# A nanobody against the sulfurtransferase subunit TusC

The site on bacterial TusC, a subunit of a sulfurtransferase complex, poses a problem of mixed chemistry. Acidic and basic side chains lie among aromatic and small polar ones, so a binder must cover nonpolar surface without burying charges unpaired. All structures and binding outcomes here come from computation, not experiment.

Target sequence: MAKKVAIVVSKAPYGSAIMGEAFRAAMGLPSVGLETNVVLEGDAVFALLKNQKPKEALDFGSLHDAWLQFEDYGFSLYVHKPSVEARGLTCEQLSHCQTLDDAEFKKMLRDMDAILRF

Starting nanobody: QVQLQESGGGLVQAGDSLRLSCAASGRTYLIKIIGWFRQAPGKEREFVAGIRWTATKTHYADFVKGRFTISRDNVKNTVYLQMNSLKPEDTAVYYCAASTTSSRSYEPEEFDYWGQGTQVTVSS

This is the structural model for those sequences.
């Protein structure tokens, strides 16, 4: 009877340490027995963009690779579908694209024992 | 919550192939793992094959090795079991099941939702 936790990440992968803090939480919570579900919404969806130009965005690439290890760390990873669409992105442009529409997202959050927002 | 519907079962000859489908509906975001199980008359339900909902990892029971392939169509919320080189001992009711935890256990007790089953009969 594991507690269920959602981690909702809204901030872009660059310009602050916020997404790194979210990833550390996502990495650590499964090890203490929490069923952990991460949802990237808003500008956070950019963390999953495939194969970006490697100009001054090296830090952004490291979070991309980190998020893709989600199965090995034992958490689930989702993207908010309206956020992806609002930014002109398609699932084919993302390295991982398991989507939630608004109704699914709302229902998921209702099922959680706790919600952490970043 | 989650509804699962199997299809594709039937009567075939030994050596034939058959493709089972498991269509998931409802709150499919809850699904972490889909498994195929089977149960022959008078026997316990046994694991056949499993796949993470992300389609990134698969697992097979030892008796299946090389003959069956599990796969998922991410767009259609459908999981397939391609069964090749069928033998009479593969005769059973095949069930699709979904787990809502990220656990890698394939014990039947770890699966929260079950389909009704589809009969596969392999004659010699």
């Amino acid at each position: 009877m594991a507690k269920k936790v959602a981690i909702v990440v809204s901030k872009a992968p660059y310009g602050s340490a916020i997404m790194g803090e979210a990833f550390r939480a996502a990495m650590g919570l499964p090890s203490v027995g929490l069923e952990t579900n991460v949802v990237l919404e808003g500008d956070a969806v950019f963390a999953l963009l495939k194969n970006q130009k490697p100009k001054e965005a090296l830090d952004f690439g490291s979070l991309h690779d980190a998020w893709l290890q989600f199965e090995d760390y034992g958490f689930s990873l989702y993207v908010h579908k309206p956020s992806v669409e609002a930014r002109g992105l398609t699932c084919e442009q993302l390295s991982h694209c398991q989507t939630l529409d608004d109704a699914e997202f709302k229902k998921m959050l209702r099922d959680m024992d706790a919600i952490l927002r970043f | 919550q989650v509804q699962l519907q199997e299809s594709g079962g039937g009567l075939v000859q030994a050596g034939d192939s058959l493709r089972l489908s498991c269509a998931a509906s409802g709150r499919t975001y809850l699904i972490k793992i889909i498994g195929w199980f089977r149960q022959a008359p008078g026997k316990e339900r046994e694991f056949v094959a499993g796949i993470r909902w992300t389609a990134t990892k698969t697992h097979y029971a030892d008796f299946v090795k090389g003959r069956f392939t599990i796969s998922r169509d991410n767009v259609k919320n459908t999981v397939y079991l391609q069964m090749n080189s069928l033998k009479p001992e593969d005769t059973a009711v095949y069930y699709c099941a979904a787990s809502t935890t990220s656990s890698r256990s394939y014990e039947p007790e770890e699966f929260d939702y079950w389909g009704q089953g589809t009969q596969v009969t392999v004659s010699s």

Numbering is sequential along each chain, with no antibody scheme. Each step mutates the running best, initially the starting nanobody, and is compared with it.

## 1. Lys32Leu and Ser102Asp

Lys32 in CDR1 hydrogen-bonds to target Asn37, Ser76 and Tyr78, while Ser102 in CDR3 bonds to target Glu35 through backbone and side chain. With both mutated, predicted affinity falls, and neither change is kept. No reliable complex emerges. Leucine cannot replace the lysine's hydrogen bonds, and aspartate may repel Glu35.

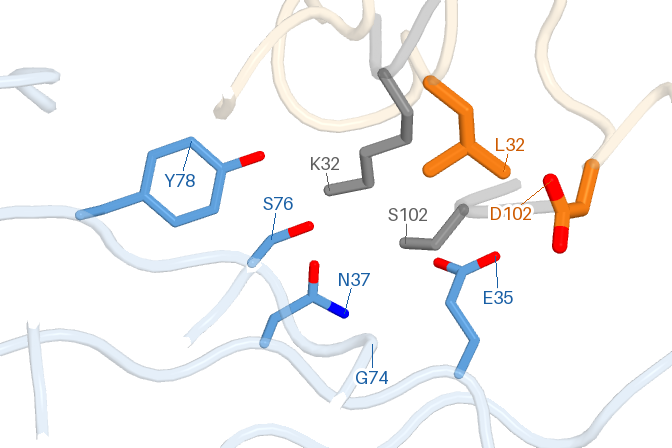
Lys32Leu and Ser102Asp near target Glu35, Asn37, Ser76 and Tyr78, with old side chains gray, new ones orange and target residues blue. Each close-up shows one of several predicted models, with close polar atoms joined by dashes; a bond that most other predictions lack is treated as absent in the text.

## 2. Arg52His and Trp53Ser

In CDR2, Arg52 forms a salt bridge with target Glu71 and bonds to its backbone, and Trp53 grazes target Gln98. The variant is predicted to bind worse and is dropped. Its placement is uncertain. Histidine, shorter and mostly neutral, is probably a poor substitute in the salt bridge.

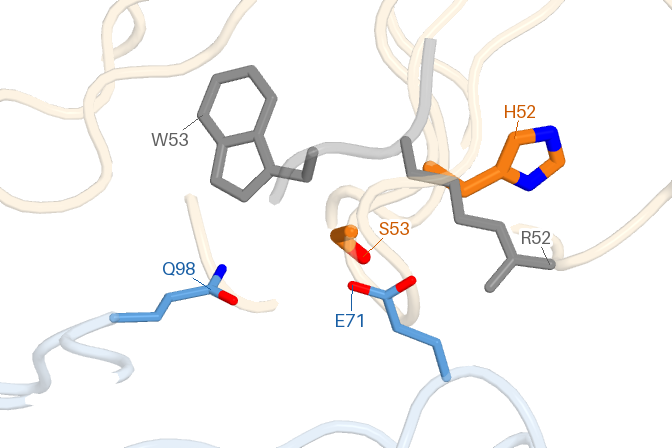
Arg52His and Trp53Ser with target Glu71 and Gln98.

## 3. Ser102Gly and Asp112Val

Both sites are in CDR3, where Ser102 bonds to target Glu35 and Asp112 has no lasting target contact. By the score this pair is inferior, so it is discarded. The model cannot settle on a complex. Glycine removes a bonding hydroxyl and may loosen the loop, though the valine could also contribute.

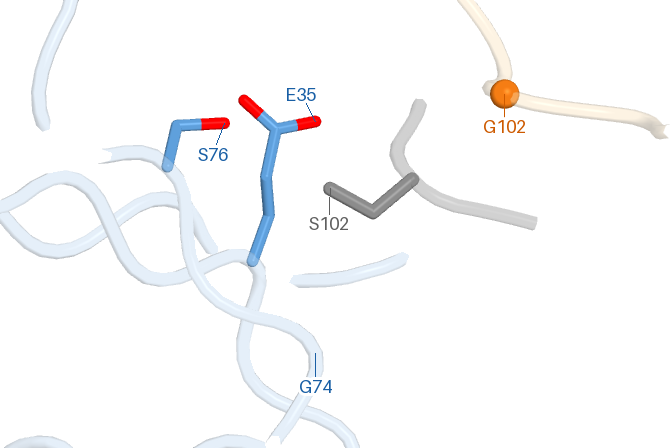
Ser102Gly with target Glu35, Gly74 and Ser76.

## 4. Lys32Arg and Arg104Phe

Lys32 bonds to target Asn37, Ser76 and Tyr78, whereas Arg104 in CDR3 makes no persistent contact. The mutant is less likely to bind, by the model, and is set aside. It has no dependable binding geometry. Arginine preserves the charge at 32, but its broad tip may not fit where the lysine does.

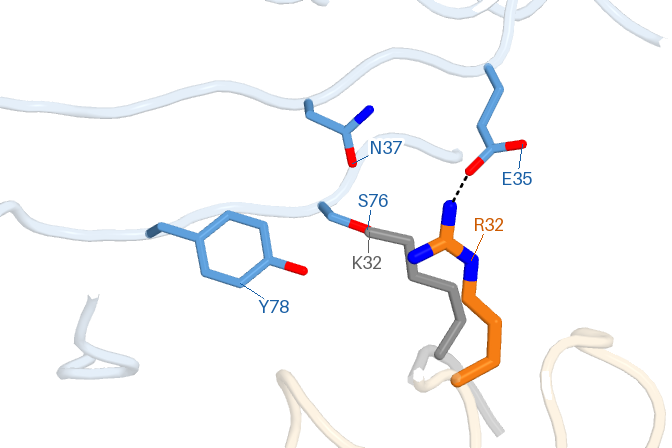
Lys32Arg with target Glu35, Asn37, Ser76 and Tyr78.

## 5. Arg52Phe and Thr101Gly

Arg52 pairs with target Glu71, and Thr101 in CDR3 only brushes target Glu35. Predicted affinity falls, leaving the running best unchanged. The variant cannot be placed with confidence. Phenylalanine offers the glutamate neither charge nor hydrogen bonds, and glycine may make CDR3 floppier.

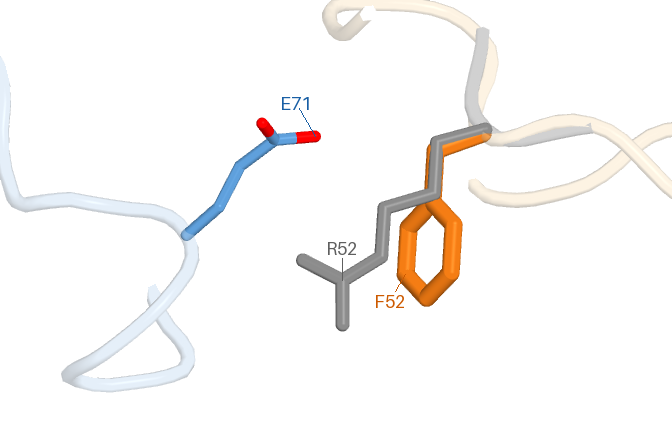
Arg52Phe, laid onto the earlier design's pose, beside target Glu71.

## 6. Lys32Arg and Thr101Ser

The lysine that bonds to target Asn37, Ser76 and Tyr78 again becomes arginine, while Thr101, at the edge of target Glu35, loses a methyl group. This combination is predicted to bind worse and is not retained. Again no trustworthy complex appears. Two setbacks sharing Lys32Arg suggest that charge alone is insufficient there, though neither isolates it.

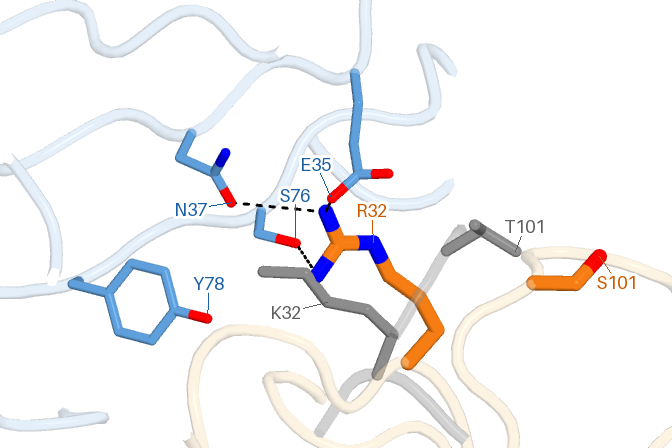
Lys32Arg and Thr101Ser with target Glu35, Asn37, Ser76 and Tyr78.

## 7. Leu30Phe and Lys57Arg

Leu30 in CDR1 lightly touches target Asp111, and Lys57 in CDR2 forms a salt bridge with target Asp72. The result is inferior by the score, and the starting nanobody stays. The binding arrangement is unresolved. Both replacements are bulkier, but the contacts do not explain the loss.

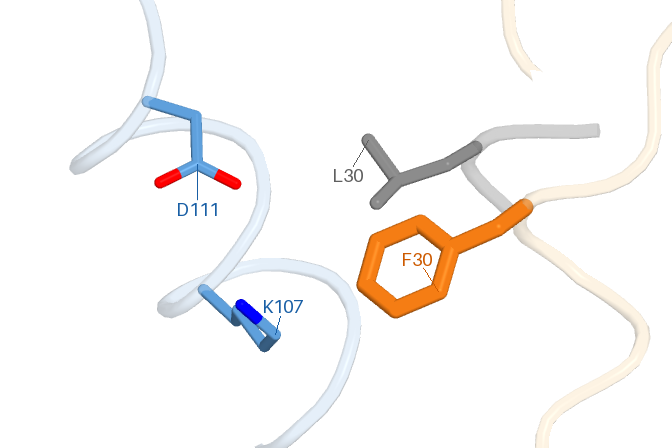
Leu30Phe with target Lys107 and Asp111.

## 8. Arg27Ala and Thr101Tyr

Arg27 in CDR1 forms a salt bridge with target Asp111, and Thr101 makes slight contact with target Glu35. Predicted affinity rises sharply, and both mutations enter the running best.

Tyr101 lies against target Ala2, Lys4 and Glu35 and hydrogen-bonds to the Ala2 backbone. Binder Thr100 gains a bond to Lys4. Ala27 has no stable contact, and binder Tyr29 loses its bond to Asp111. The ring probably covers surface that threonine cannot reach, outweighing those losses, though the two mutations are not tested separately.

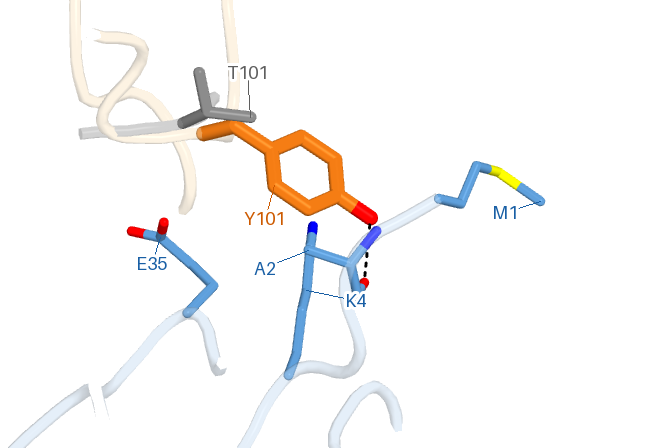
Thr101Tyr with target Met1, Ala2, Lys4 and Glu35.

## 9. Tyr101Thr and Asp112Val

Tyr101, which rests on target Ala2, Lys4 and Glu35, reverts to threonine, and the noncontacting Asp112 becomes valine. The model finds binding far less likely, so the running best stands. No credible complex forms. Losing the ring is a plausible cause, but Asp112Val also accompanies the decline in step 3.

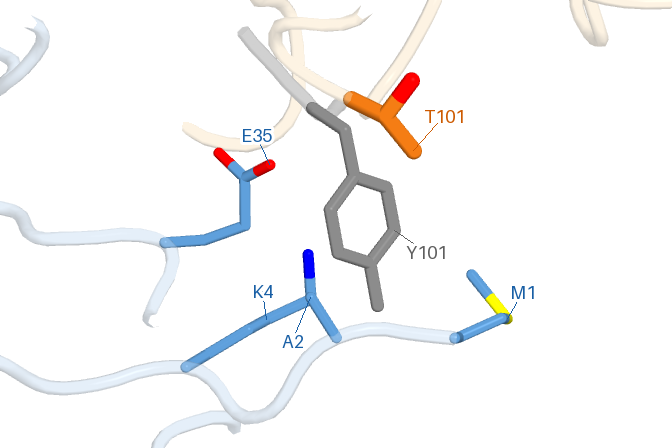
Tyr101Thr with target Met1, Ala2, Lys4 and Glu35.

## 10. Tyr101Asn and Ser102Thr

These neighbours both contact target Glu35, and Tyr101 also reaches target Ala2 and Lys4. The variant is predicted to bind much worse and is discarded. Its position on the target is unclear. Asparagine is probably too short to replace the ring, and threonine's extra methyl may disturb the bonds to Glu35.

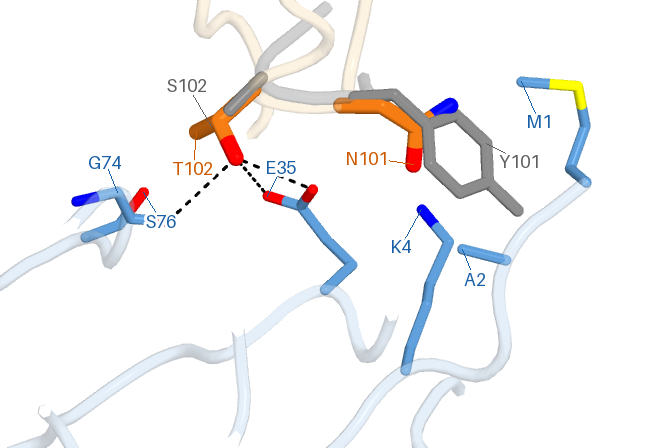
Tyr101Asn and Ser102Thr with target Met1, Ala2, Lys4 and Glu35.

## 11. Arg52Gly and Tyr101Phe

Arg52 supplies the salt bridge to target Glu71, and Tyr101 the bond to the backbone of target Ala2. Predicted affinity falls steeply, and neither mutation is kept.

Phe101 still covers Ala2, Lys4 and Glu35 but lacks the hydrogen bond, and Gly52 makes no lasting contact. Binder residues 55 to 57 pick up contacts with Glu71, while Lys32 loses its bond to target Ser76. The new contacts apparently cannot make up for the lost polar ones.

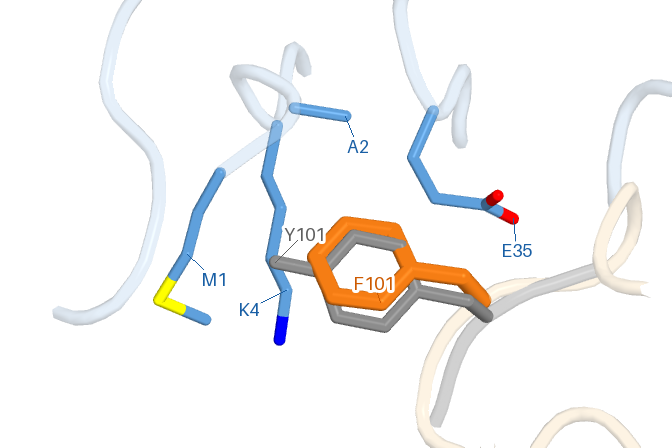
Tyr101Phe with target Met1, Ala2, Lys4 and Glu35.

## 12. Tyr29Arg and Trp53Asp

Tyr29 in CDR1 leans on target Glu104, Lys107 and Met108, with a backbone bond to target Tyr78. Trp53 skims target Gln98. By the score the mutant is far inferior, and it is dropped. The model gives no firm placement. Arginine removes a ring from this helix surface and may put positive charge near Lys107.

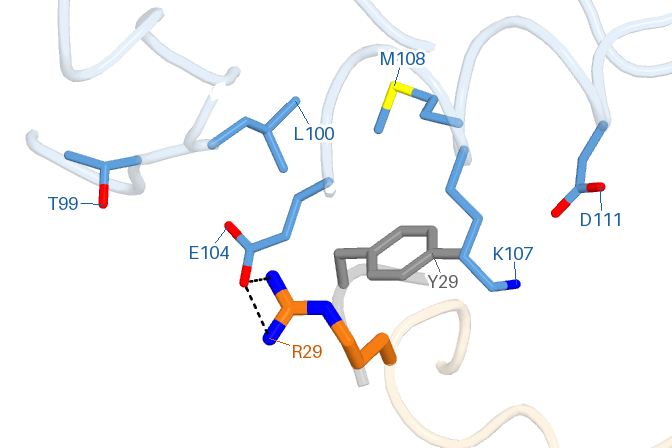
Tyr29Arg with target Glu104, Lys107, Met108 and Asp111.

## 13. Thr54Val and Thr56His

In CDR2 of the running best, Thr54 hydrogen-bonds to target Glu71, and Thr56 has no persistent contact. The pair is predicted to bind much better and is carried forward.

Val54 nestles against target Phe70, Tyr78 and Gln98, while His56 only grazes Gln98. Binder Ala55 now contacts Phe70 and Glu71, and the binder's framework Arg72 bonds to Gln98, although Lys32 loses its bond to target Ser76. Swapping a hydroxyl for a methyl probably suits this aromatic patch, but the histidine may share the credit.

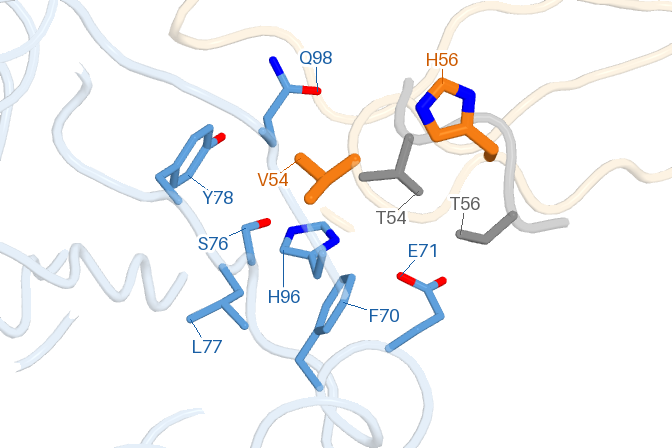
Thr54Val and Thr56His with target Phe70, Glu71, Tyr78 and Gln98.

## 14. Tyr101Gln and Arg104Ala

Tyr101 now covers target Met1 as well as Ala2, Lys4 and Glu35, and binder Arg104 brushes target Asp72 and Gly74. Binding becomes less likely, by the model, so the running best is unchanged.

Gln101 retains only a faint contact with Glu35, and Ala104 has no steady partner. Lys32 regains its bond to target Ser76, but binder Leu30, Lys57 and Thr100 each lose a contact. A flexible amide seems unable to replace the ring's broad face.

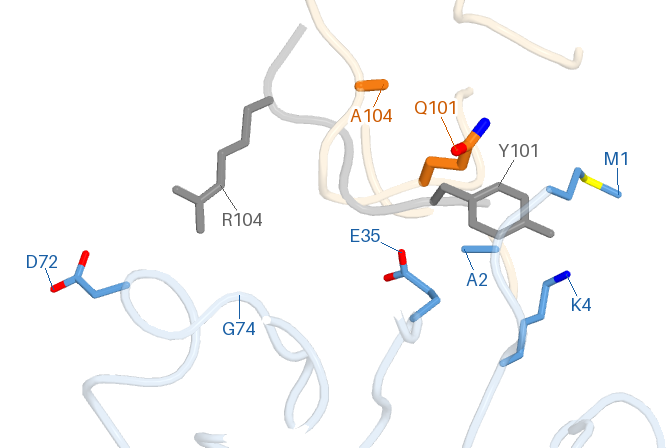
Tyr101Gln and Arg104Ala with target Ala2, Lys4, Glu35, Asp72 and Gly74.

## 15. Val54Arg and Tyr101Asp

Val54 sits against target Phe70, Tyr78 and Gln98, and Tyr101 against target Met1, Ala2, Lys4 and Glu35. With both sites charged, predicted affinity falls a long way, and the variant is discarded. No convincing complex results. Arginine may crowd the aromatic patch, while aspartate lacks the ring and could repel Glu35.

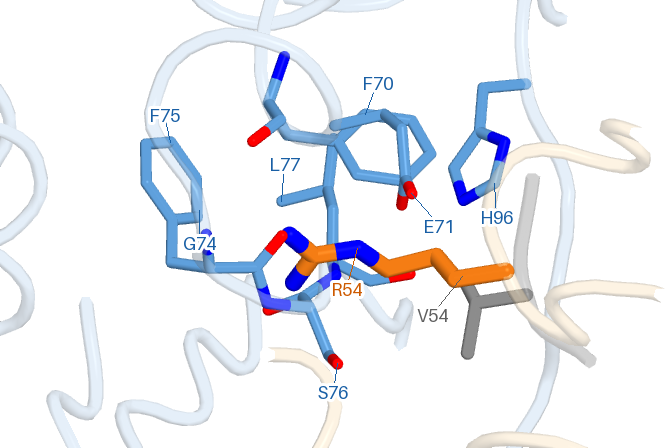
Val54Arg, laid onto the earlier design's pose, near target Phe70, Glu71 and Ser76.

## 16. Val54Ile and Tyr101Phe

Val54 gains a carbon beside target Phe70, Tyr78 and Gln98, and Tyr101, bonded to target Ala2, loses its hydroxyl. The design is inferior by the score and is not adopted.

Ile54 keeps the valine's contacts and adds target Ser76, while binder Tyr29 and Lys32 regain bonds to target Tyr78 and Ser76, respectively. Phe101 loses the Ala2 bond and the Met1 contact, and Thr100 loses its backbone bond to target Lys4. As in step 11, the hydroxyl appears to matter, though isoleucine's effect cannot be separated.

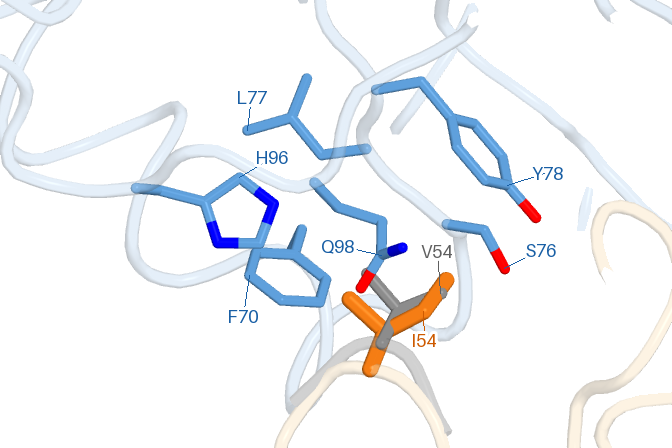
Val54Ile with target Phe70, Ser76, Tyr78 and Gln98.

## 17. Tyr29Val and Lys32Ile

Tyr29 contacts target Glu104, Lys107 and Met108. Lys32 lies along target Glu35 and Ser76 and bonds to Asn37 and Tyr78. This variant is predicted to bind far worse, and the running best stays. Its docking is uncertain, probably because valine covers less of the helix and isoleucine cannot form the lysine's bonds.

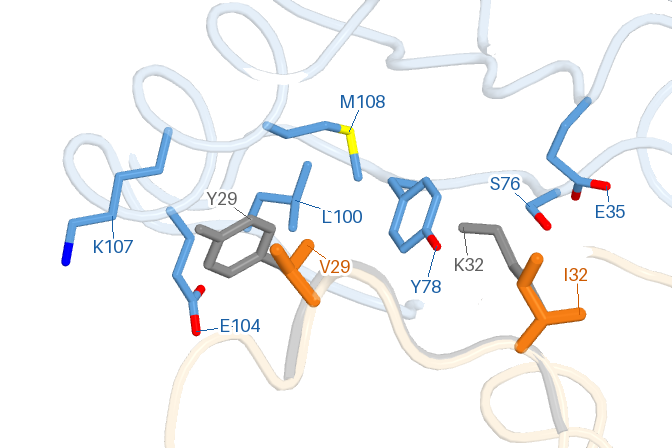
Tyr29Val and Lys32Ile, laid onto the earlier design's pose, near target Glu35, Tyr78, Lys107 and Met108.

## The best design and what TusC wants

The overall best comes from step 13 and carries Arg27Ala, Thr54Val, Thr56His and Thr101Tyr. It has a confidently modelled interface and is predicted to bind far better than the start.

Final nanobody: QVQLQESGGGLVQAGDSLRLSCAASGATYLIKIIGWFRQAPGKEREFVAGIRWVAHKTHYADFVKGRFTISRDNVKNTVYLQMNSLKPEDTAVYYCAASTYSSRSYEPEEFDYWGQGTQVTVSS

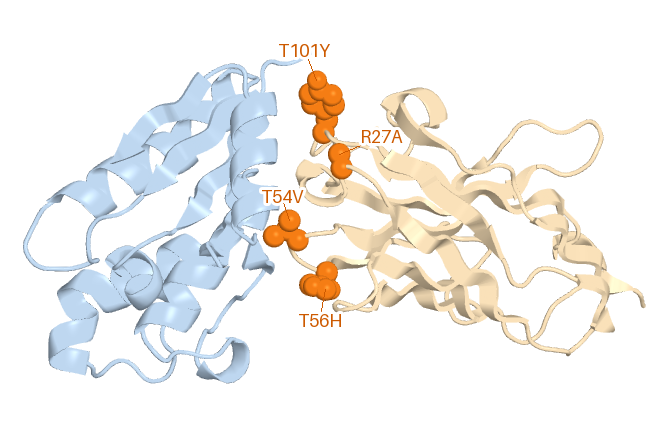
The final complex, with the target pale blue, the binder pale orange and side chains that differ from the start as orange spheres.

The predictions favor tyrosine at binder position 101, supplying both a ring and a hydrogen bond at the target's N-terminus, and a compact nonpolar residue at 54, against target Phe70 and Tyr78. They also favor keeping the Tyr29 ring on the helix bearing target Lys107 and Met108.

The preferred polar anchors are Lys32 for target Asn37 and Tyr78, Arg52 and Lys57 for target Glu71 and Asp72, Thr100 for target Lys4, and Ser102 for target Glu35. The Arg27 salt bridge appears dispensable.

Because every step pairs two mutations, these single-site preferences are inferences. On that basis, the predictions argue against removing the ring or hydroxyl at 101, placing acids beside target Glu35, stripping the charge from 52, or replacing Lys32, even with arginine.